# Nanobody mutants against a Bifidobacteriaceae nucleotidyl transferase domain protein

The target is a polymerase nucleotidyl transferase domain-containing protein from Bifidobacteriaceae, possibly a single domain of it: MANNIASSNSLAIGASELTPIAVKNLCEKTARKLGVDELYLFGSVARNAANRDSDVDFIYKIRNDPNPQSPQSAIEEARKKQELRLALSECLGRKVDLVNKDYVTKPLCDGGDAELQRKAFITAINKQPIYKII

The starting binder is a 119-residue nanobody (VHH): EVQLVESGGGLVKPGGSLRLSCAASGFTIGSYSMAWFRQAPGKEREFVSKILSIGDLLYADSVKGRFTISRDNAKNSLYLQMNSLRAEDTAVYYCARGGFDRGRPVNIWGQGTLVTVSS

This is the structural model for those sequences.
Amino acid sequence: MANNIASSNSLAIGASELTPIAVKNLCEKTARKLGVDELYLFGSVARNAANRDSDVDFIYKIRNDPNPQSPQSAIEEARKKQELRLALSECLGRKVDLVNKDYVTKPLCDGGDAELQRKAFITAINKQPIYKII
Amino acid sequence: EVQLVESGGGLVKPGGSLRLSCAASGFTIGSYSMAWFRQAPGKEREFVSKILSIGDLLYADSVKGRFTISRDNAKNSLYLQMNSLRAEDTAVYYCARGGFDRGRPVNIWGQGTLVTVSS
């Protein structure tokens, strides 16, 4: 096993250095290169409540797909999301969670458990700070 | 076996230059994010520079314009060119490979190489 050391001093940025400004400085250029038009930071980092194990949460919007309804567009969006997640994780040395902006902005409708979860998320996000990275 | 071996550290005067090397074995360096960290006596290990798996370069503000990270895929090696060295750059420098397992960071570290900047 190479060097046999997995530590809290890994490639992650320390909790006291994990500010919205630091996130912007580390992530903005890479995210733009991957086609991100909008990127917002939320969650514990945005609330200045992050610890050494905190994930970093973003809402993102990638440049418009000319045919967003096709199955090929859904596959391509999933691929772009995964590519973005990995790149931002590498920038920060932490697990990154991504929420597509469309999930937050699409009209509310009657629905089962998925719509209830979405309404709860939107309610929670409206009560917390959000920082615009892009 | 995955291994990272740093070299090139030494004693240098302020304003001088050094080039650090990190030889990787057991994996292909170009498939991972790679980084340099440093630890000065009595201080926490701190980020210096990183090259992402997609090729993007990141630098700590304290080293921007003075340090350059690079890799040579043919030699499976990572480098840190350090110019305009200052006393506050004195530290043990570590090469690191980033990685993730089920979304959680899993990293591998070298043993470090000492850089001393002193008149």

The site is largely helical. The binder's CDR1 and CDR2 meet target Glu90, and CDR2 also reaches target Leu26, Thr30, Lys33 and Cys91. CDR3 lies against target Leu86, Ser89 and Glu90, and joins the framework around target Leu11.

All structures and binding effects here are computed, and none is measured. Numbering is sequential along each chain and follows no antibody scheme. Each mutant is made from, and compared with, the baseline, meaning the best design so far.

## Lys50Arg and Asn107Val

This mutant probably binds worse, according to the prediction. In the baseline, binder Lys50 hydrogen-bonds to the backbone of target Glu90, and binder Asn107 rests against target Ser10 and Leu11. The mutant cannot be placed reliably, so its contacts are unknown.

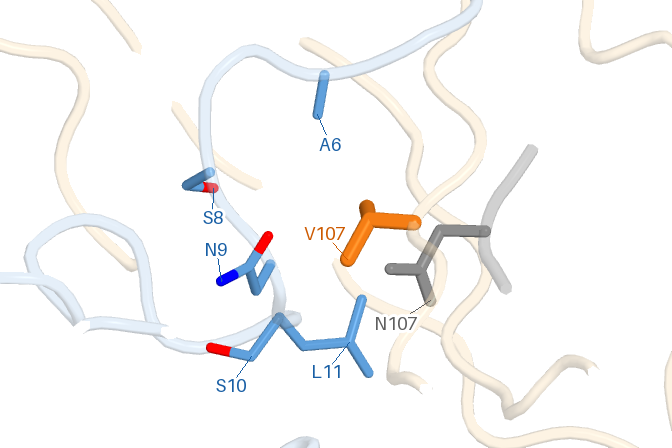
Asn107Val beside target Ser10 and Leu11, with the old side chain gray, the new one orange and target residues blue. Dashes in these pictures mark polar contacts in a single prediction; the text follows the consensus of the predictions, so the two can differ.

## Ser33Ala and Asn107Tyr

With Ser33Ala and Asn107Tyr, the predicted hold is tighter, and both are carried forward. In CDR1, Ala33 touches target Glu90 as serine did. In CDR3, Tyr107 trades target Ser10 and Leu11 for contact with Ser8 and a backbone-to-backbone hydrogen bond with Ala6.

Elsewhere, binder Glu44 gains a salt bridge to target Arg52, binder Pro105 meets target Gly93, and binder Ala96 leaves target Leu11. Neither mutation can take sole credit.

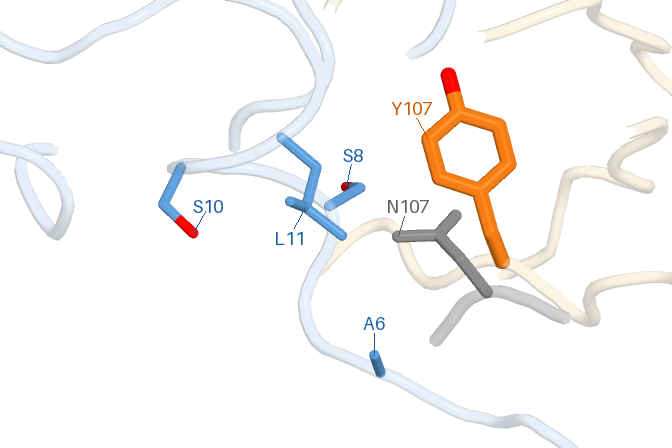
Asn107Tyr with target Ala6, Ser8, Ser10 and Leu11.

## Leu52Ile and Val106Gly

This mutant is expected to bind more avidly than the baseline, and replaces it. In CDR2, Ile52 keeps target Glu90 and Cys91 but gives up Thr30. Binder Val106 only grazes target Ala6 and Ser8, and glycine makes no lasting contact. These losses do not explain the gain.

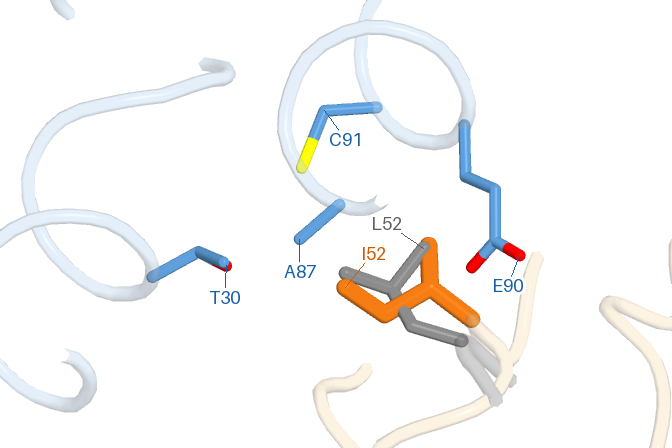
Leu52Ile with target Thr30, Glu90 and Cys91.

## Ala33Asn and Ile54Gln

I'd call this pair a heavy loser for predicted binding. Baseline Ala33 touches target Glu90, while binder Ile54 lies against target Leu34 and has a backbone hydrogen bond with target Lys33. No dependable arrangement emerges for the mutant. Polar amides may suit these packing positions poorly.

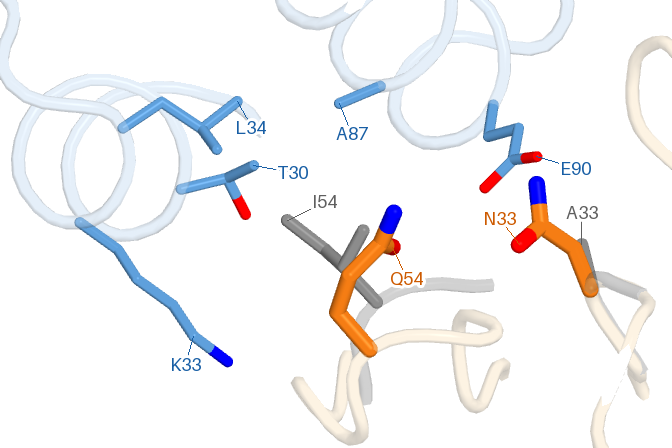
Ile54Gln and Ala33Asn laid onto the earlier pose, with target Lys33, Leu34 and Glu90.

## Ser53Lys and Phe100Leu

Under these mutations, computed affinity falls sharply. Binder Ser53 hydrogen-bonds with target Glu90 through backbone and side chain, and binder Phe100 covers target Leu86, Ser89 and Glu90. The mutant's placement is uncertain, and losing either the hydroxyl or the broad aromatic face could be responsible.

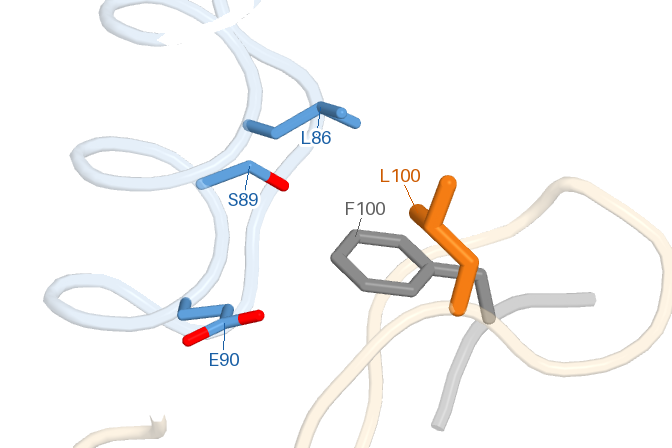
Phe100Leu with target Leu86, Ser89 and Glu90.

## Ile54Leu and Arg104Met

As modelled, this mutant probably binds far worse. It reshapes the side chain facing target Leu34 and removes the charge behind binder Arg104's salt bridge to target Asp55. No trustworthy complex results, and the two effects cannot be separated.

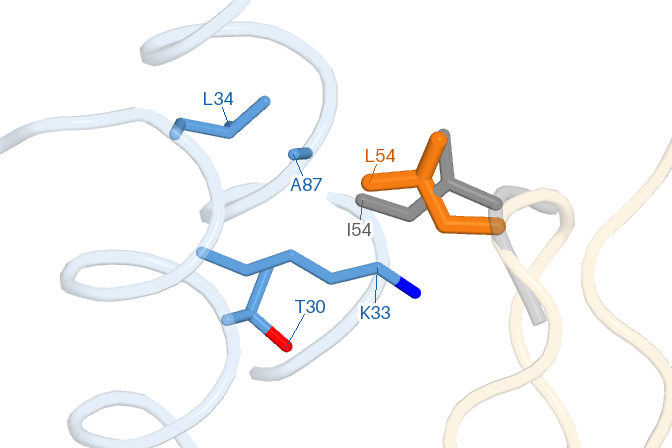
Ile54Leu with target Thr30, Lys33 and Leu34.

## Asp56Tyr

The change is Asp56Tyr, and the predicted hold is far looser. In CDR2, Asp56 touches and hydrogen-bonds to target Thr30 and forms a salt bridge with target Lys33. Bulky, neutral tyrosine leaves the binder without a settled position, suggesting that this spot favors a compact acid.

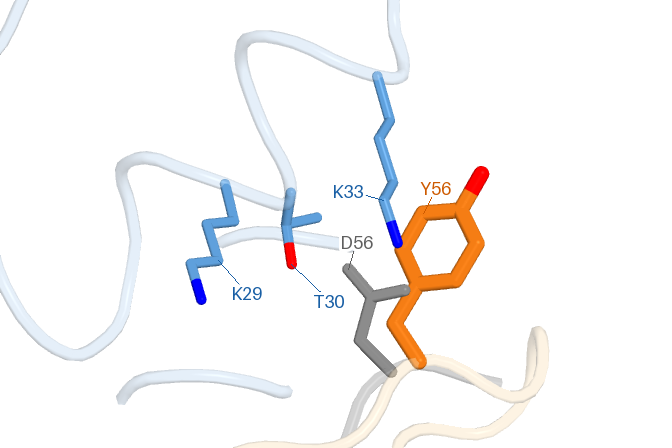
Asp56Tyr with target Lys29, Thr30 and Lys33.

## Ser53Tyr and Asp56Gln

This mutant is expected to bind far less avidly than the baseline. It loses both the serine that bonds to target Glu90 and the charge that pairs with target Lys33. Its new contacts cannot be assigned, but weakening both polar anchors of CDR2 is a plausible cause.

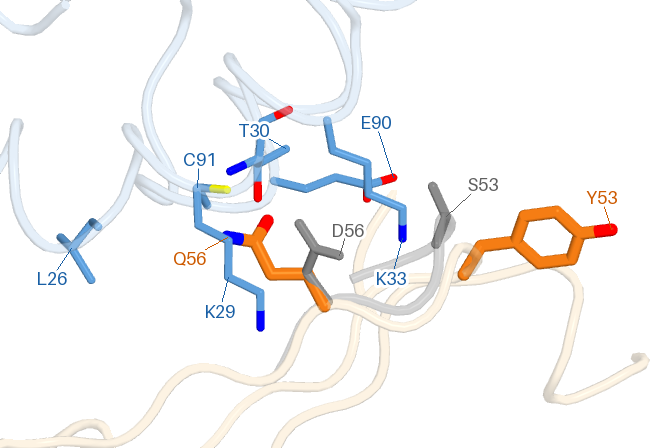
Ser53Tyr and Asp56Gln laid onto the earlier pose, with target Thr30, Lys33 and Glu90.

## Tyr107Val

I'd call Tyr107Val a loser for predicted binding. In this baseline, tyrosine only brushes target Ser8 and Asn9, whereas valine settles against Ser10 and Leu11 and the binder shifts.

Binder Lys50 gains a hydrogen bond to the backbone of target Leu11, but the salt bridges to target Arg52 and Asp55 disappear, as does binder Phe100's contact with target Ser89. Closer local packing seems to come at the wider interface's expense.

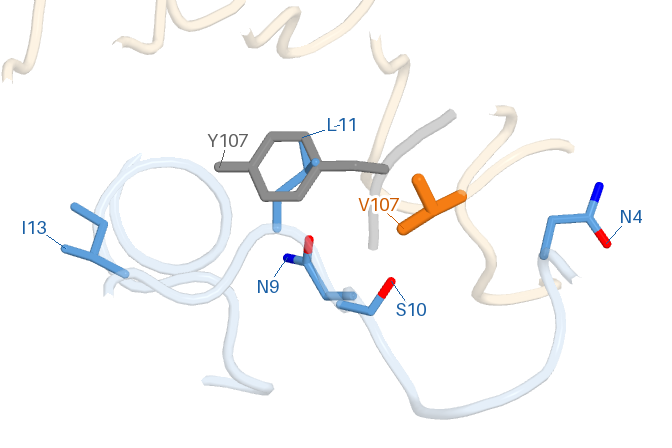
Tyr107Val with target Asn9, Ser10 and Leu11.

## Ala33Met and Gly99Asp

Under this pair, modelled affinity goes down. Binder Met33 still meets target Glu90, and binder position 99 has no stable contact before or after.

The binder moves, perhaps to accommodate methionine. Its Lys50 gains a hydrogen bond to the backbone of target Cys91, its Phe100 swaps target Leu86 for Gly93, and its Arg104 loses target Asp55.

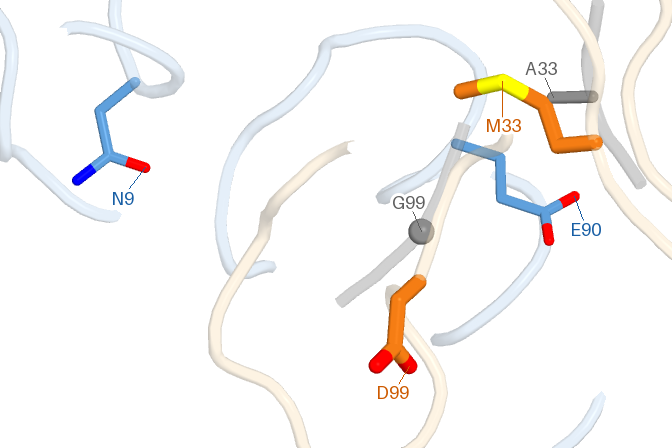
Ala33Met and Gly99Asp with target Asn9 and Glu90.

## Ala33Gly and Ser53Arg

This mutant probably binds about equally well, by prediction, so the baseline stays. Binder Gly33 scarcely reaches target Glu90, while binder Arg53 keeps the backbone hydrogen bond to it and replaces the hydroxyl's bond with packing and a salt bridge. The gain and loss may cancel.

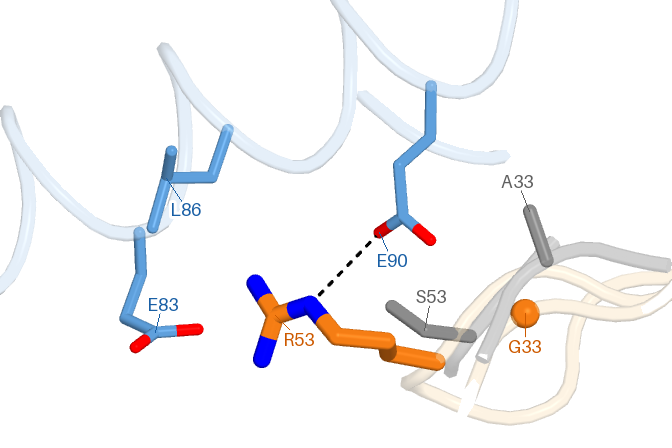
Ser53Arg and Ala33Gly with target Glu83, Leu86 and Glu90.

## Pro105Phe

Pro105Phe tightens the predicted hold and joins the baseline. In CDR3, proline touches target Gly93 and Arg94, and phenylalanine adds Ser89 and Glu90. The larger ring plausibly helps by covering the helix end together with the adjoining loop.

Binder Lys50 gains a hydrogen bond to the backbone of target Cys91, and binder Phe100 reaches target Lys95. The salt bridge to target Arg52 and binder Asp56's packing against target Thr30 are lost.

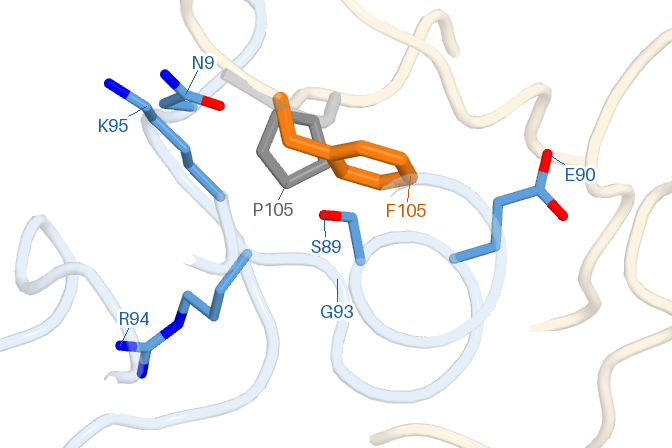
Pro105Phe with target Ser89, Glu90, Gly93 and Arg94.

## Ile52Leu

The Ile52Leu mutant is expected to bind less avidly than the baseline. Leucine regains target Thr30 and keeps Glu90 and Cys91, so the contacts do not explain the decline. This reversal isolates a preference for isoleucine, whose branching nearer the backbone may fit better.

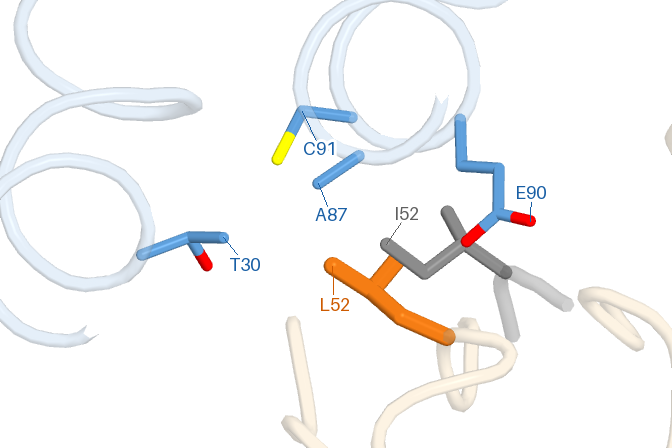
Ile52Leu with target Thr30, Glu90 and Cys91.

## Ser53Asp and Leu58Ile

I'd call this pair a large setback for predicted binding. Baseline Ser53 bonds to target Glu90, and binder Leu58 sits against target Leu26 and Cys91. The mutant's geometry is unresolved. Aspartate may repel the glutamate, though altered branching at binder position 58 could also matter.

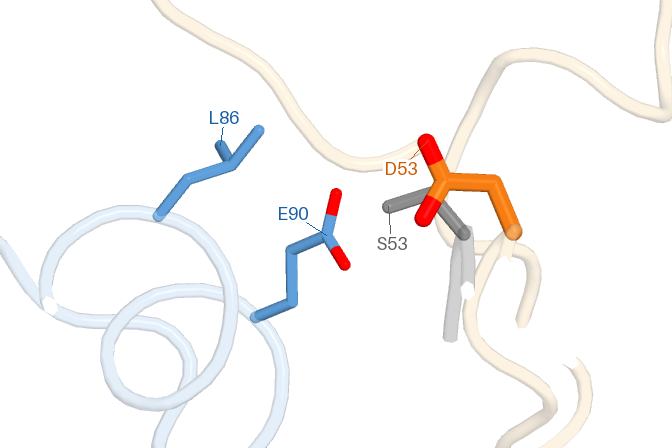
Ser53Asp laid onto the earlier pose, with target Leu86 and Glu90.

## Ile54Met and Gly106Val

Under these mutations, computed affinity goes up, and both are kept. Binder Ile54 touches only target Leu34 here, while the longer, flexible methionine spans Thr30, Lys33 and Leu34. Binder Gly106 skims target Ser8 and Asn9, and valine has no persistent contact. The contacts point toward methionine, but no mutant isolates it.

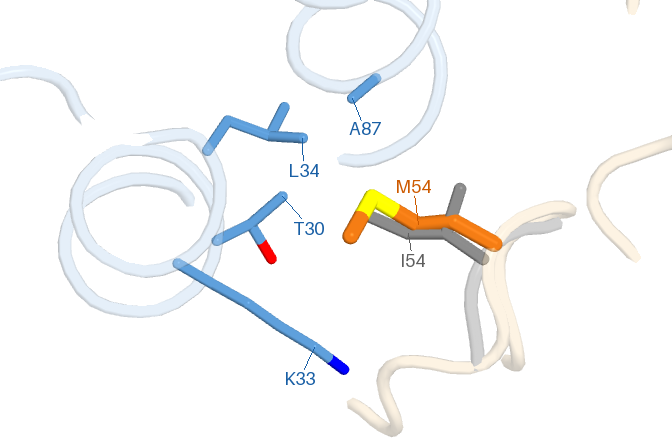
Ile54Met with target Thr30, Lys33 and Leu34.

## Ala33Leu and Phe105Tyr

This mutant probably binds far worse, as modelled. Binder Leu33 still touches target Glu90. Binder Tyr105 retains target Glu90 and Gly93 but loses Ser89 and Arg94, and binder Tyr107 loses target Gly93. Either leucine's bulk or the added hydroxyl could disturb the fit.

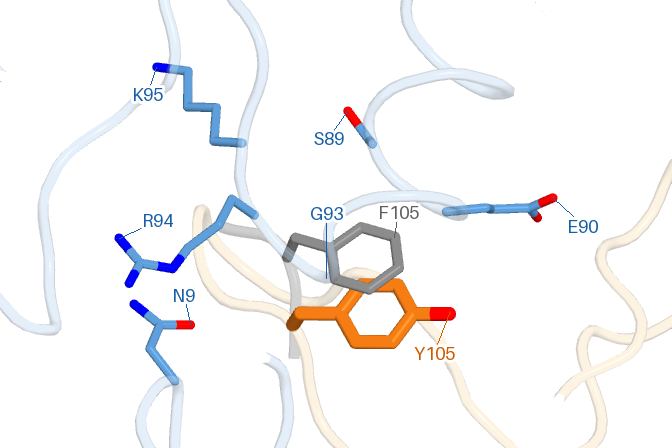
Phe105Tyr with target Ser89, Glu90, Gly93 and Arg94.

## Ser53Gly and Val106Ile

With Ser53Gly and Val106Ile, the predicted hold is far looser. Glycine removes the hydroxyl that bonds to target Glu90 and may make CDR2 more flexible. Binder Val106 has no steady contact to lose, but the mutant cannot be positioned reliably and isoleucine may contribute too.

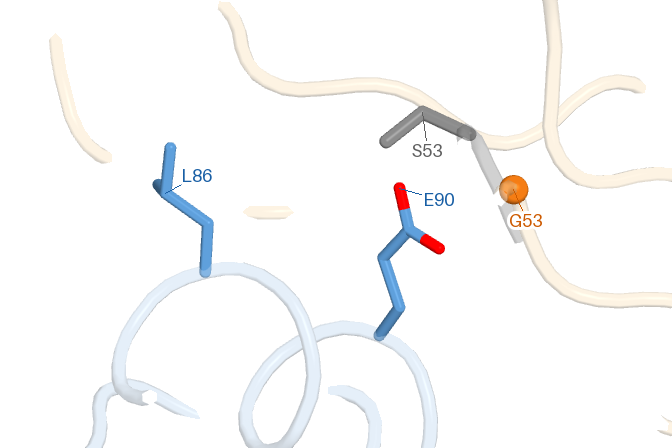
Ser53Gly with target Leu86 and Glu90.

## The resulting design and what the target wants

The best design carries Ser33Ala, Leu52Ile, Ile54Met, Pro105Phe and Asn107Tyr, with position 106 back at valine. It is predicted to bind far better than the start, and its modelled interface is confident.

Its sequence is: EVQLVESGGGLVKPGGSLRLSCAASGFTIGSYAMAWFRQAPGKEREFVSKIISMGDLLYADSVKGRFTISRDNAKNSLYLQMNSLRAEDTAVYYCARGGFDRGRFVYIWGQGTLVTVSS

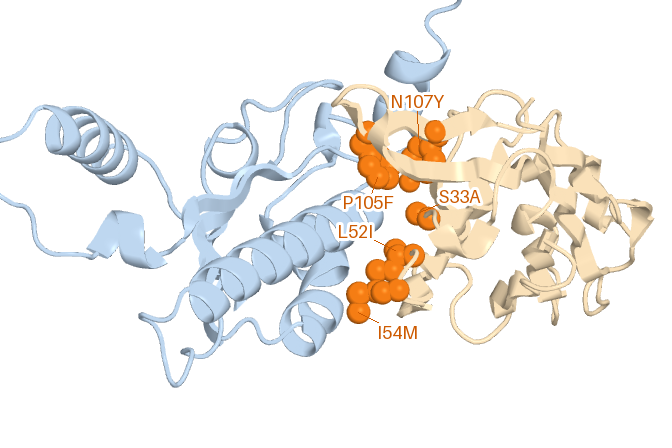
The whole final complex, with the target pale blue, the binder pale orange and side chains that differ from the start as orange spheres.

The predictions favor a binder that surrounds target Glu90 and Cys91, with hydrogen bonds from its Lys50 and Ser53 and nonpolar packing from its Ala33, Ile52 and Leu58. On the target helix bearing Thr30, Lys33 and Leu34, they favor a short acid at binder position 56 and, less certainly, methionine at 54. Phenylalanines at binder positions 100 and 105 cover the target's helix end and loop from Leu86 to Lys95, and tyrosine is preferred to valine at binder position 107.

The clearest binder substitutions to avoid are tyrosine at 56, leucine at 52 and valine at 107, each unfavorable alone. Evidence from paired mutations also argues against larger residues at 33 and against replacing Ser53, Phe100, Arg104 or Phe105, although arginine at 53 is tolerated alongside Gly33. Added local contact does not always improve predicted binding, so each mutation is best judged across the whole interface.